# Fitting a nanobody to an acidic, aromatic surface

A surface that mixes carboxylates with aromatic rings poses two problems at once. The carboxylates need polar partners when a binder displaces their water, while the rings need close packing. This site on a DUF2750 domain-containing protein from Pseudoalteromonas presented both. All structures and binding changes here were computed, not measured.

Target sequence: MSETNQREILAEFLTQSTTAQSVWALQDKASEDWVVLDSPNFENAEVMPVWSTKELAQVHCVQEWQEFEPSEISITDWLDYWLEDLKEDDIVIGVNWAEEGDIVELEVTDFSQALASIVPVKA

Starting nanobody: QLQLVESGGGLVQAGGSMRLSCAASGSVGAYIMGWHRQAPGKQRELVAAIEASKINYDDSVKGRFTISRDNTKNTVYLQMNSLKVEDTAVYYCARRGLGIGAEDYWGQGTQVTVSS

The predicted pose of the binder on its target:
Amino acid sequence: MSETNQREILAEFLTQSTTAQSVWALQDKASEDWVVLDSPNFENAEVMPVWSTKELAQVHCVQEWQEFEPSEISITDWLDYWLEDLKEDDIVIGVNWAEEGDIVELEVTDFSQALASIVPVKA
Amino acid sequence: QLQLVESGGGLVQAGGSMRLSCAASGSVGAYIMGWHRQAPGKQRELVAAIEASKINYDDSVKGRFTISRDNTKNTVYLQMNSLKVEDTAVYYCARRGLGIGAEDYWGQGTQVTVSS
Repeated sequence: MSETNQREILAEFLTQSTTAQSVWALQDKASEDWVVLDSPNFENAEVMPVWSTKELAQVHCVQEWQEFEPSEISITDWLDYWLEDLKEDDIVIGVNWAEEGDIVELEVTDFSQALASIVPVKA
Repeated sequence: QLQLVESGGGLVQAGGSMRLSCAASGSVGAYIMGWHRQAPGKQRELVAAIEASKINYDDSVKGRFTISRDNTKNTVYLQMNSLKVEDTAVYYCARRGLGIGAEDYWGQGTQVTVSS
């Protein structure tokens, strides 16, 4: 049940993110800090929440995160720049993160492979 | 622990060019990498910053300085053209941490002296 729900969450994320060719995270534009949390599922790791749409990310810009705003990271920038840095810092990805419910967290390599594999060569 | 080492500084005549390098012991692709400078008697100031594909310059160097990055060499560059005497400073490479309270990493600095 939990595994099936996690696959559905990931599949929806991947569909929306590859259509838009981006992922969304939360950034404070004044400080340039990004939202990163302690991971509940991975020991000694932090999780970076990401969302497939701006609107999904915007929902979380309240309370302690009210100073943050959705910030777009293109899939090109993700694969070219973010993957290696996040991997080196042991940061995992919280896919369409929510404060409650099932939390889908992936190691950044697995998340990035999923992003890269959605559009196989069709010709 | 991440280490940053600047090189390429020295003496140059006004109007000249110089290229600074910042070699990192780890990945420098996504996080904010920046060049800062501190002239004698002044506070350290940001000169140029790069975050993934996004680039920012201080107004005083726009059009003269170019920041770039080679992720295969974990190296950030600052190409400085049309140098002026007021560009004389110690130039520092820095990497900012990702989240709130994350530690910044700084290099040792490299002296750039522009003579008239």

Numbering is sequential along each chain and follows no antibody scheme. Initially, the binder's CDR1 loop lay against a helical stretch of the target bearing Tyr81, Trp82, Asp85 and Asp89. CDR2 reached the target's Trp34 and Asp77, and CDR3 followed the target loop from Ser31 to Val36. Each variant was made from and compared with the template, meaning the best design so far.

## CDR2 and CDR1, with the tip of CDR3

The predicted effect of glutamine in place of Glu51, judged against the starting design, was neutral. The glutamate had hydrogen-bonded to the target's Gln27 and Trp34, whereas glutamine only grazed Trp34 and Trp82. Some CDR1 contacts also disappeared, but these losses seemed tolerable here. The template stayed as it was.

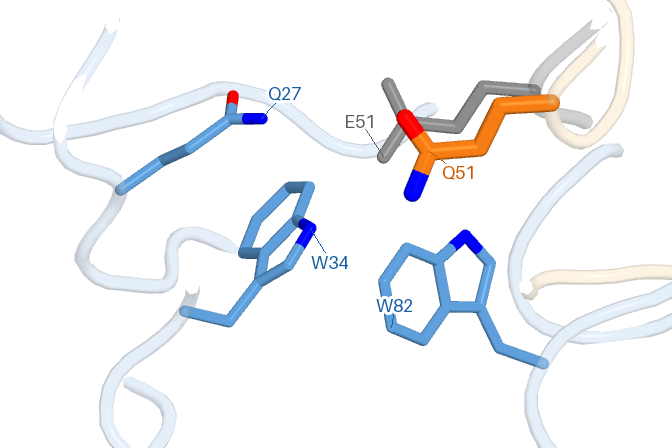
Glutamine (orange) in place of Glu51 (gray), with target residues Gln27, Trp34 and Trp82 in blue. Dashes in these pictures mark polar contacts in a single prediction; some don't hold up in repeat predictions, and the text doesn't count them.

Tyrosine in place of Gly29, with leucine in place of Ile100, was predicted to be unfavorable and was not kept. Gly29 had bonded through its backbone to the target's Asp85, and Ile100 had rested on the target's Asp33 and Phe68. The variant could not be placed reliably. A large ring may have crowded CDR1, but neither substitution was tested alone.

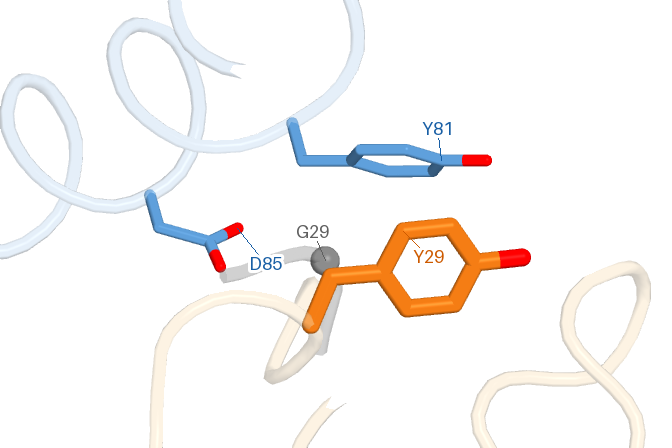
Tyrosine in place of Gly29, with target residues Tyr81 and Asp85.

With arginine in place of Ile32 and leucine in place of Ile100, predicted binding improved greatly. Where Ile32 had simply touched the target's Glu32, arginine formed a salt bridge. Leu100 retained the contact with the target's Phe68 and exchanged Asp33 for Val35, a more natural partner for a hydrocarbon, while the binder's Gly101 backbone bonded to Asp33. Charge pairing and packing could both have helped, and both substitutions entered the template.

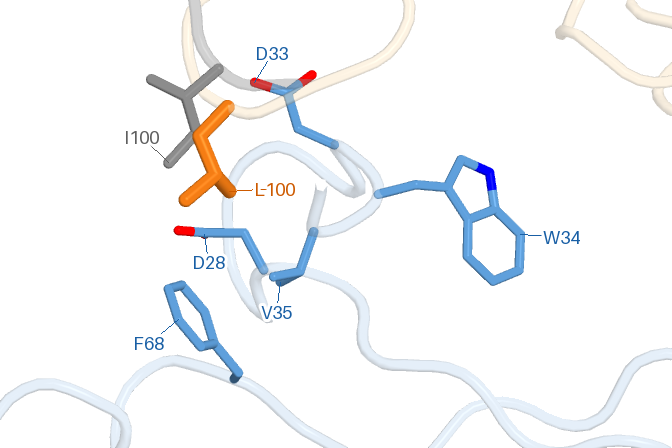
Leucine in place of Ile100, with target residues Asp28, Asp33, Trp34, Val35 and Phe68.

## Beside the target's Asp33 and Asp85

For modelled binding, lysine in place of Arg96 was detrimental. Lysine preserved the salt bridge to the target's Asp33 and the hydrogen bond to its Ser31 backbone. However, the binder's Leu100 left the target's Val35, and Gly101 lost its bond to Asp33, suggesting a cost elsewhere in CDR3 on this template. Arginine stayed.

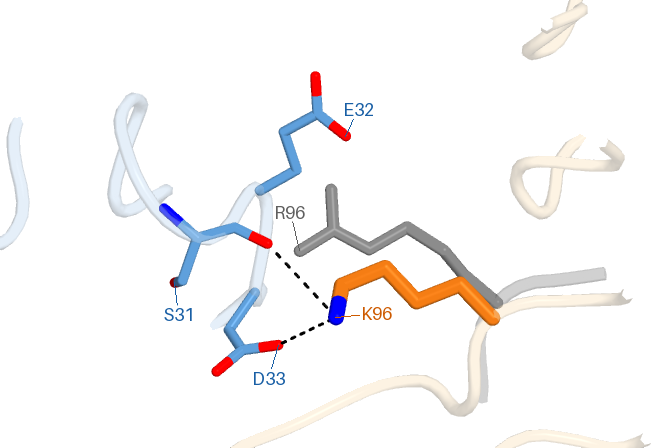
Lysine in place of Arg96, with target residues Ser31, Glu32 and Asp33.

The effect of serine in place of Ala30 was a large reduction in predicted binding. Alanine had nestled against the target's Tyr81, Trp82 and Asp85. Serine still touched both rings and even added a hydrogen bond to Asp85. Stripping water from a hydroxyl in this aromatic niche probably cost more than that bond repaid, and alanine was retained.

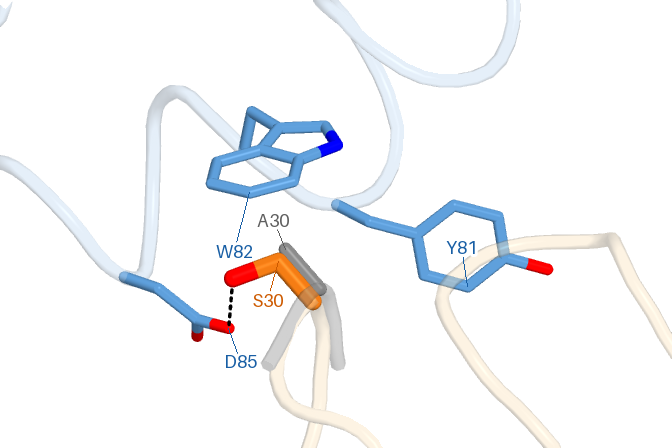
Serine in place of Ala30, with target residues Tyr81, Trp82 and Asp85.

## CDR3 along the target loop

Alanine in place of Leu98 was computed to be strongly unfavorable and was discarded. Leucine had packed against the target's Trp34 and Val36, while alanine made only glancing contact with its Asp89 and Ile91. A lone methyl group presumably left this hydrophobic patch poorly covered.

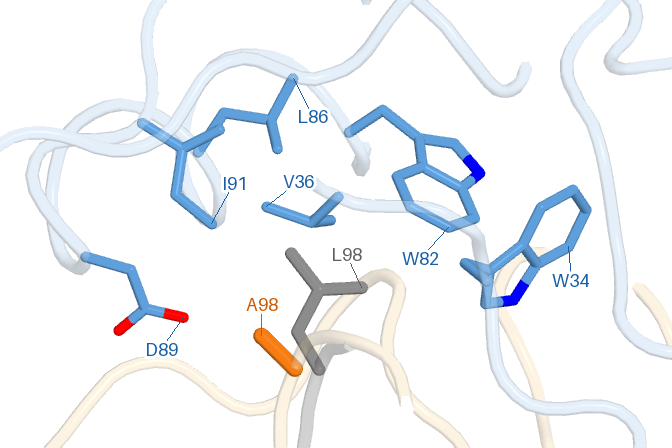
Alanine in place of Leu98, with target residues Trp34, Val36, Trp82, Leu86, Asp89 and Ile91.

With valine in place of Leu98, predicted binding held steady, and leucine remained. Valine merely brushed the target's Trp34, Val36, Asp89 and Ile91. Although it lacked leucine's close packing, its branched side chain apparently supplied enough nonpolar bulk to avoid alanine's penalty.

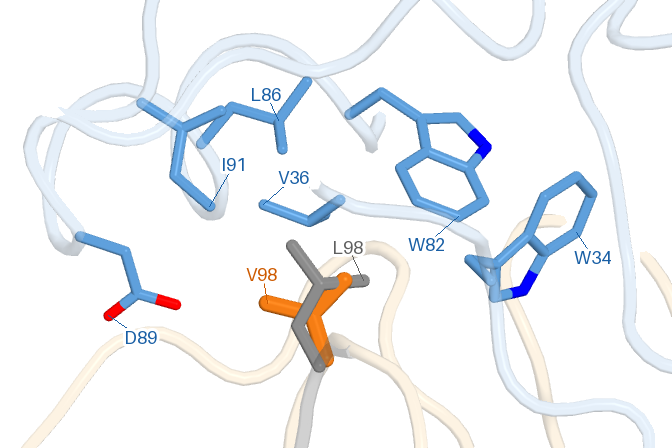
Valine in place of Leu98, with target residues Trp34, Val36, Trp82, Leu86, Asp89 and Ile91.

For modelled binding, isoleucine in place of Leu98 was beneficial, and it joined the template. Both isomers lay against the target's Trp34 and Val36, so the contacts did not explain the gain. One reading of the series was that branching near the backbone, as in valine, worked best when combined with leucine's size.

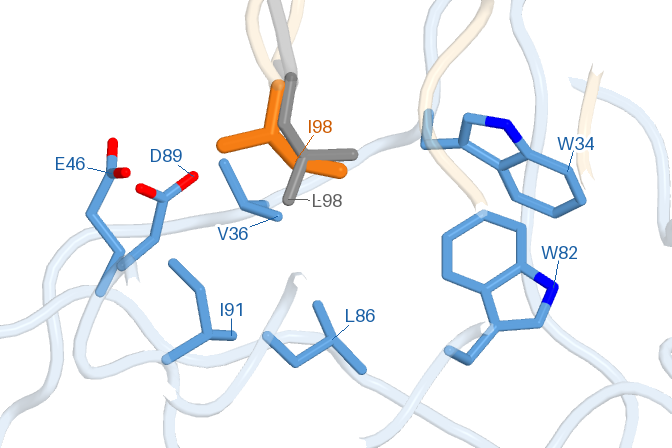
Isoleucine in place of Leu98, with target residues including Trp34, Val36, Trp82 and Ile91.

Judged against this new template, the predicted effect of lysine in place of Arg96 was neutral. Lysine again maintained the salt bridge to the target's Asp33, and it also contacted Ser31 and Glu32. This time no neighboring contacts were lost, which may explain why the earlier penalty did not recur. The template kept arginine.

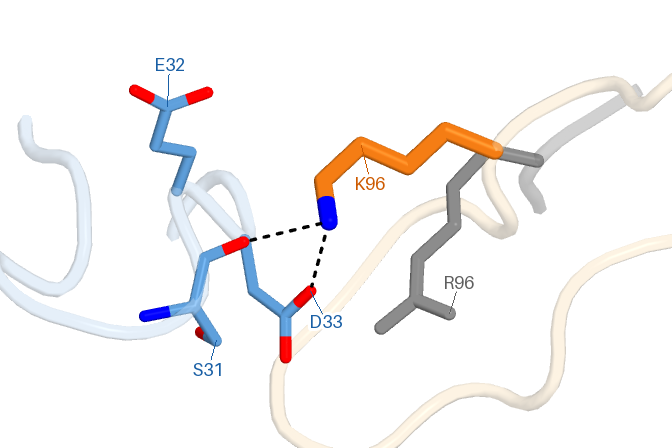
Lysine in place of Arg96, with target residues Ser31, Glu32 and Asp33.

## Around the target's Trp34 and Trp82

Serine in place of Ala30, arginine in place of Tyr31, glycine in place of Ser53 and arginine in place of Gly99 were together predicted to be strongly unfavorable. In the template, Ala30 and Tyr31 had covered the target's helical stretch, Ser53 had bonded to its Asp77, and Gly99 had skimmed its loop. No dependable pose emerged, and nothing was kept. Ser30 was a suspect from its earlier showing, but the blame could not be apportioned.

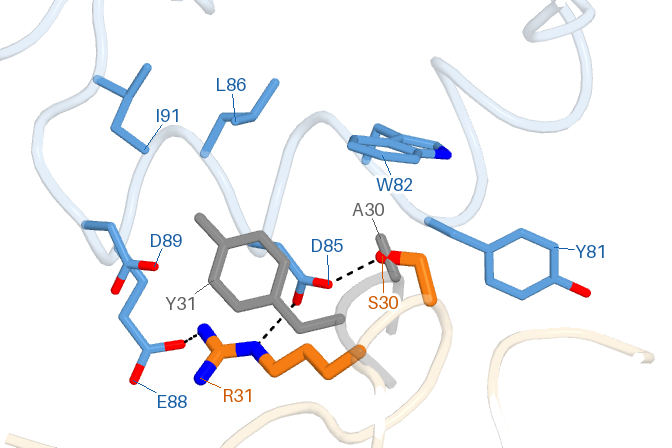
Arginine in place of Tyr31 and serine in place of Ala30, with target residues including Tyr81, Trp82, Asp85 and Asp89.

With glutamine in place of Glu51 and lysine in place of Arg96, computed binding worsened sharply. Lysine still paired with the target's Asp33, but glutamine gave up the hydrogen bond to the target's Trp34, and Leu100 slipped off the target's Val35. Because lysine alone had been neutral on this template, suspicion fell on glutamine or the combination. Both were dropped.

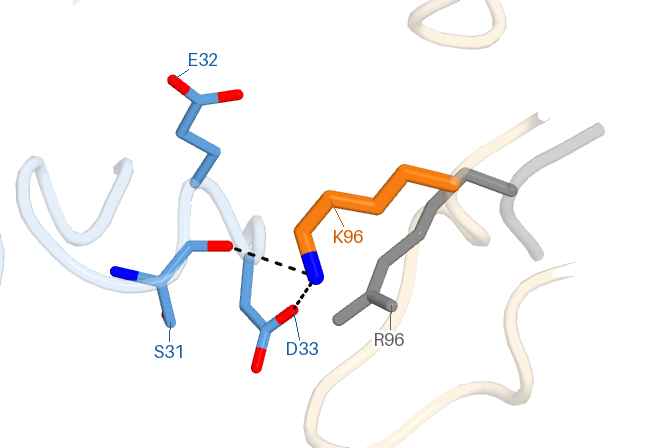
Lysine in place of Arg96, with target residues Ser31, Glu32 and Asp33.

For predicted binding, glutamine in place of Glu51 alone was highly detrimental, enough to account for the preceding result. The bond to the target's Trp34 vanished, as did bonds from the binder's Ser27 and Tyr31 to the target's Glu88 and Asp85, respectively. Glutamate stayed. Since the same substitution had been neutral in the starting design, its cost seemed to depend on the surrounding loops.

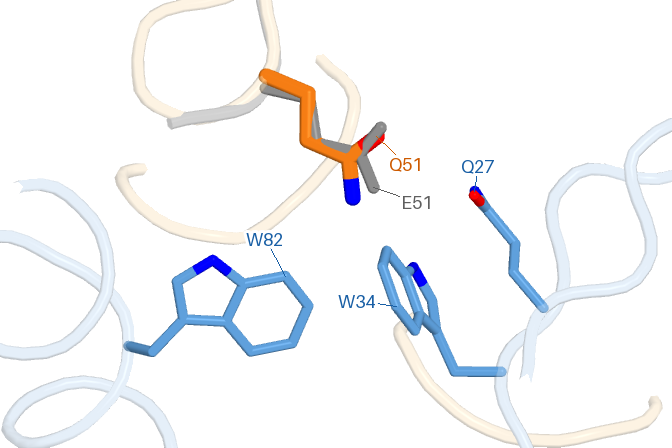
Glutamine in place of Glu51, with target residues Gln27, Trp34 and Trp82.

The effect of tryptophan in place of Ala30 was a steep reduction in modelled binding. The variant had no trustworthy pose and was set aside. An indole was probably too big for alanine's space against the target's Tyr81, Trp82 and Asp85. Together with the serine result, this suggested a need for something both small and nonpolar.

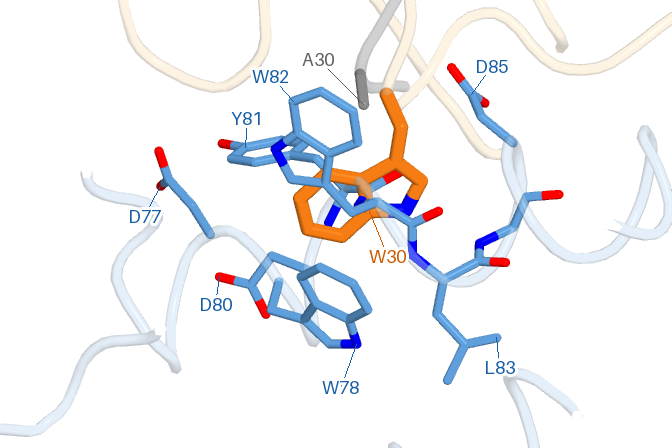
Tryptophan in place of Ala30, laid onto the earlier design's pose, with target residues including Tyr81, Trp82 and Asp85.

Arginine in place of both Tyr31 and Gly99 was computed to be strongly unfavorable. Tyr31 had packed against the target's Trp82, Asp85 and Asp89 and hydrogen-bonded to both aspartates, whereas Arg31 held only a backbone bond to Asp85. Arg99 gained a salt bridge to the target's Glu46 and contact with Val36. Extra positive charge apparently could not make up for lost fit, even on an acidic surface, and neither arginine was adopted.

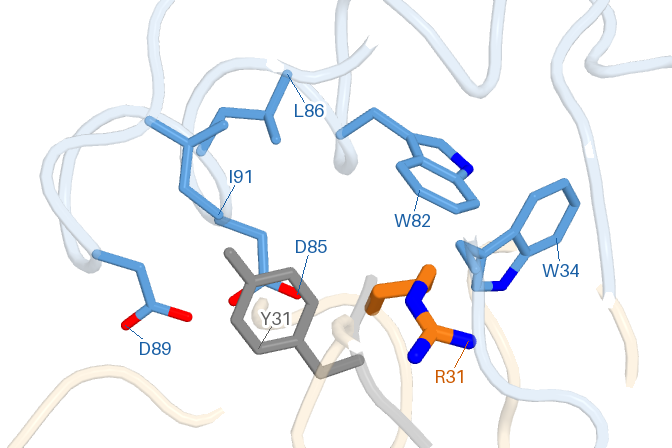
Arginine in place of Tyr31, with target residues including Trp82, Asp85 and Asp89.

With methionine in place of Val28, serine in place of Arg32, tyrosine in place of Glu51 and asparagine in place of Gly101, predicted binding worsened greatly. Met28, like valine, hardly reached the target. Ser32 bonded to the target's Glu32 instead of its Ser31 backbone, and Tyr51 bonded to its Gln27 while leaning on Trp34. Asn101 lost glycine's backbone bond to the target's Asp33, and CDR1 shed bonds to Asp85 and Glu88. No single cause could be identified, and the template was unchanged.

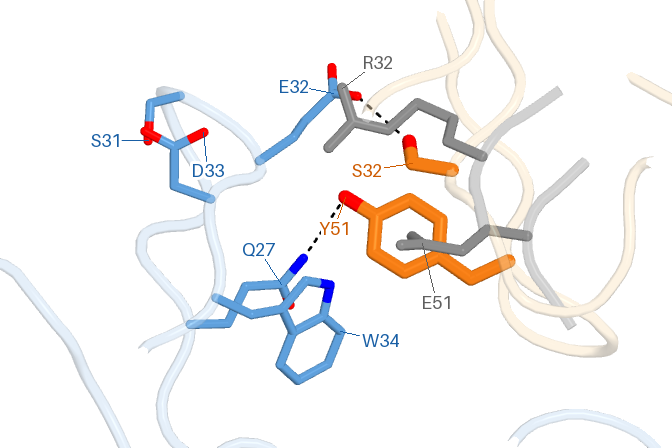
Tyrosine in place of Glu51 and serine in place of Arg32, with target residues Gln27, Ser31, Glu32, Asp33 and Trp34.

For modelled binding, the combination of histidine in place of Tyr31, glutamine in place of Glu51, aspartate in place of Asn56 and isoleucine in place of Leu100 was beneficial. All four entered the template. Histidine lost tyrosine's contact with the target's Trp82 but hydrogen-bonded to both Asp85 and Asp89, plausibly a good role for a compact polar ring. Ile100 stayed on the target's Phe68 and traded Val35 for Asp33.

The other two looked less promising. Gln51 again lacked the bond to the target's Trp34, and Asp56 put negative charge near the target's Glu32, where asparagine had made no lasting contact. The contacts did not establish which substitution produced the gain.

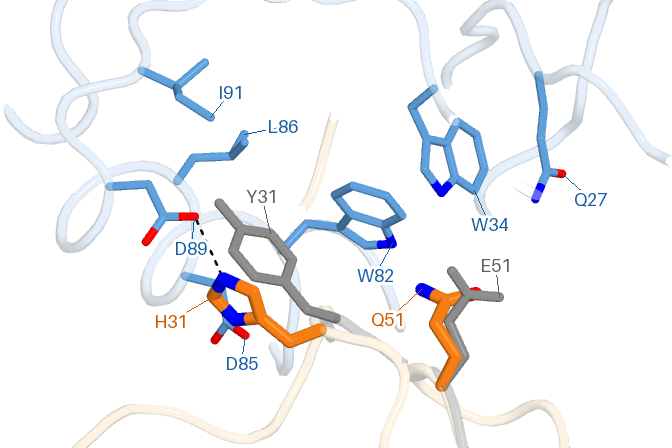
Histidine in place of Tyr31 and glutamine in place of Glu51, with target residues including Trp34, Trp82, Asp85 and Asp89.

## The edge near the target's Glu88

The predicted effect of histidine in place of Arg95 was a reduction in binding. Arginine had only lightly touched the target's Glu88 and Asp89, but histidine made no persistent contact, and the binder's His31 lost a hydrogen bond to the target's Asp85. A shorter, mostly uncharged side chain may have forfeited attraction to this acidic cluster. Arginine was retained.

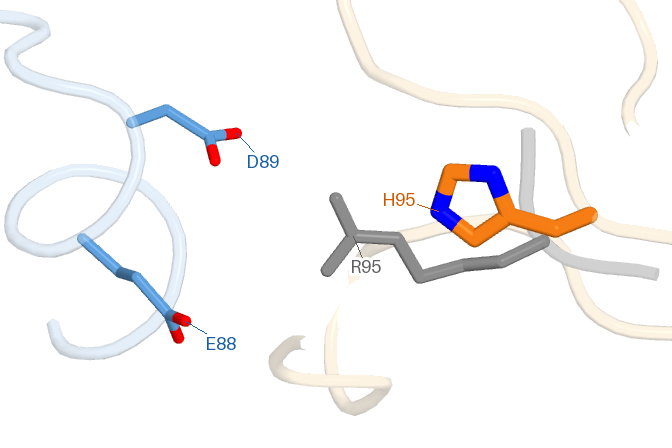
Histidine in place of Arg95, with target residues Glu88 and Asp89.

Glycine in place of Ser27 was predicted to be favorable and was carried forward. It removed serine's side-chain bonds to the target's Asp85 and Glu88 but preserved the backbone bond to Glu88. In CDR3, Ile100 gained contact with the target's Val35, and Gly101 bonded to Asp33 again. Glycine's backbone freedom may have let the whole binder settle more comfortably.

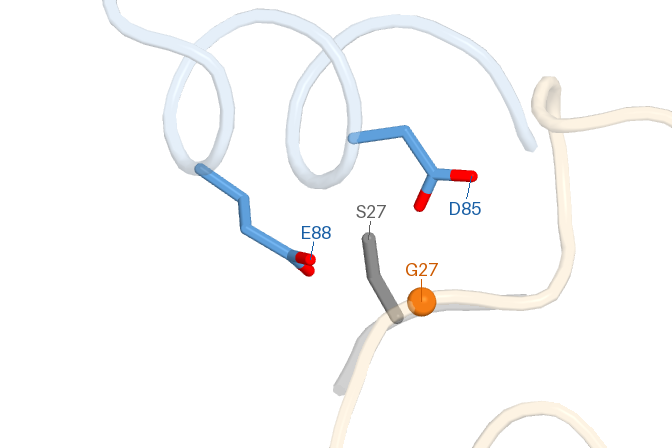
Glycine in place of Ser27, with target residues Asp85 and Glu88.

With lysine in place of Gly27, computed binding worsened sharply, and glycine stayed. Lysine kept the backbone bond to the target's Glu88, lay along Glu84, Asp85 and Glu88, and formed a salt bridge with Glu84. Meanwhile, the binder's Ile98 shifted from the target's Ile91 to Trp82. These contacts offered no clear explanation, although lost flexibility or the cost of confining a long, charged side chain could have contributed.

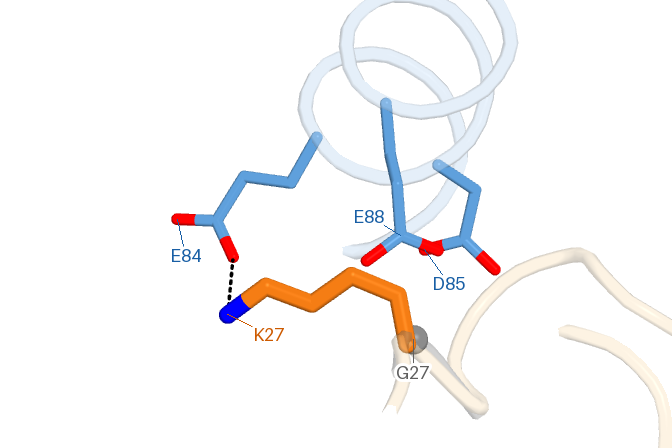
Lysine in place of Gly27, with target residues Glu84, Asp85 and Glu88.

## The whole interface

The best design was the template carrying Gly27, His31, Arg32, Gln51, Asp56 and Ile98, with position 100 back at its original isoleucine. Its interface was modelled with confidence, and its predicted binding was far better than that of the starting nanobody.

Final sequence: QLQLVESGGGLVQAGGSMRLSCAASGGVGAHRMGWHRQAPGKQRELVAAIQASKIDYDDSVKGRFTISRDNTKNTVYLQMNSLKVEDTAVYYCARRGIGIGAEDYWGQGTQVTVSS

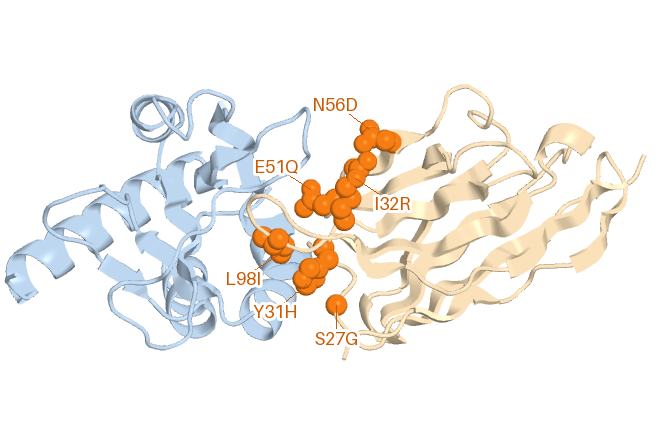
The final complex, with the target pale blue, the binder pale orange and side chains that differ from the start as orange spheres.

Against the target's helical stretch, the predictions favored a close-fitting CDR1 whose backbone bonded to Asp85 and Glu88. That meant glycine at binder position 27, probably glycine at 29, and small, nonpolar alanine at 30. A hydrogen-bonding ring at 31 and arginine at 32 featured in the better designs, although neither was tested in isolation.

In CDR3, the predictions favored branched hydrocarbons: isoleucine at 98 for the target's hydrophobic patch, and isoleucine or leucine at 100 against its Phe68. Arginine was preferred at 95, near the target's Glu88, and was the safer choice at 96, facing its Asp33. In CDR2, the choice between glutamate and glutamine at 51 depended on the rest of the binder.

The predictions disfavored a hydroxyl or a large ring at 30, a side chain as short as alanine at 98, lysine at 27, and paired arginines at 31 and 99. Even on this acidic target, a new salt bridge or hydrogen bond did not ensure better predicted binding.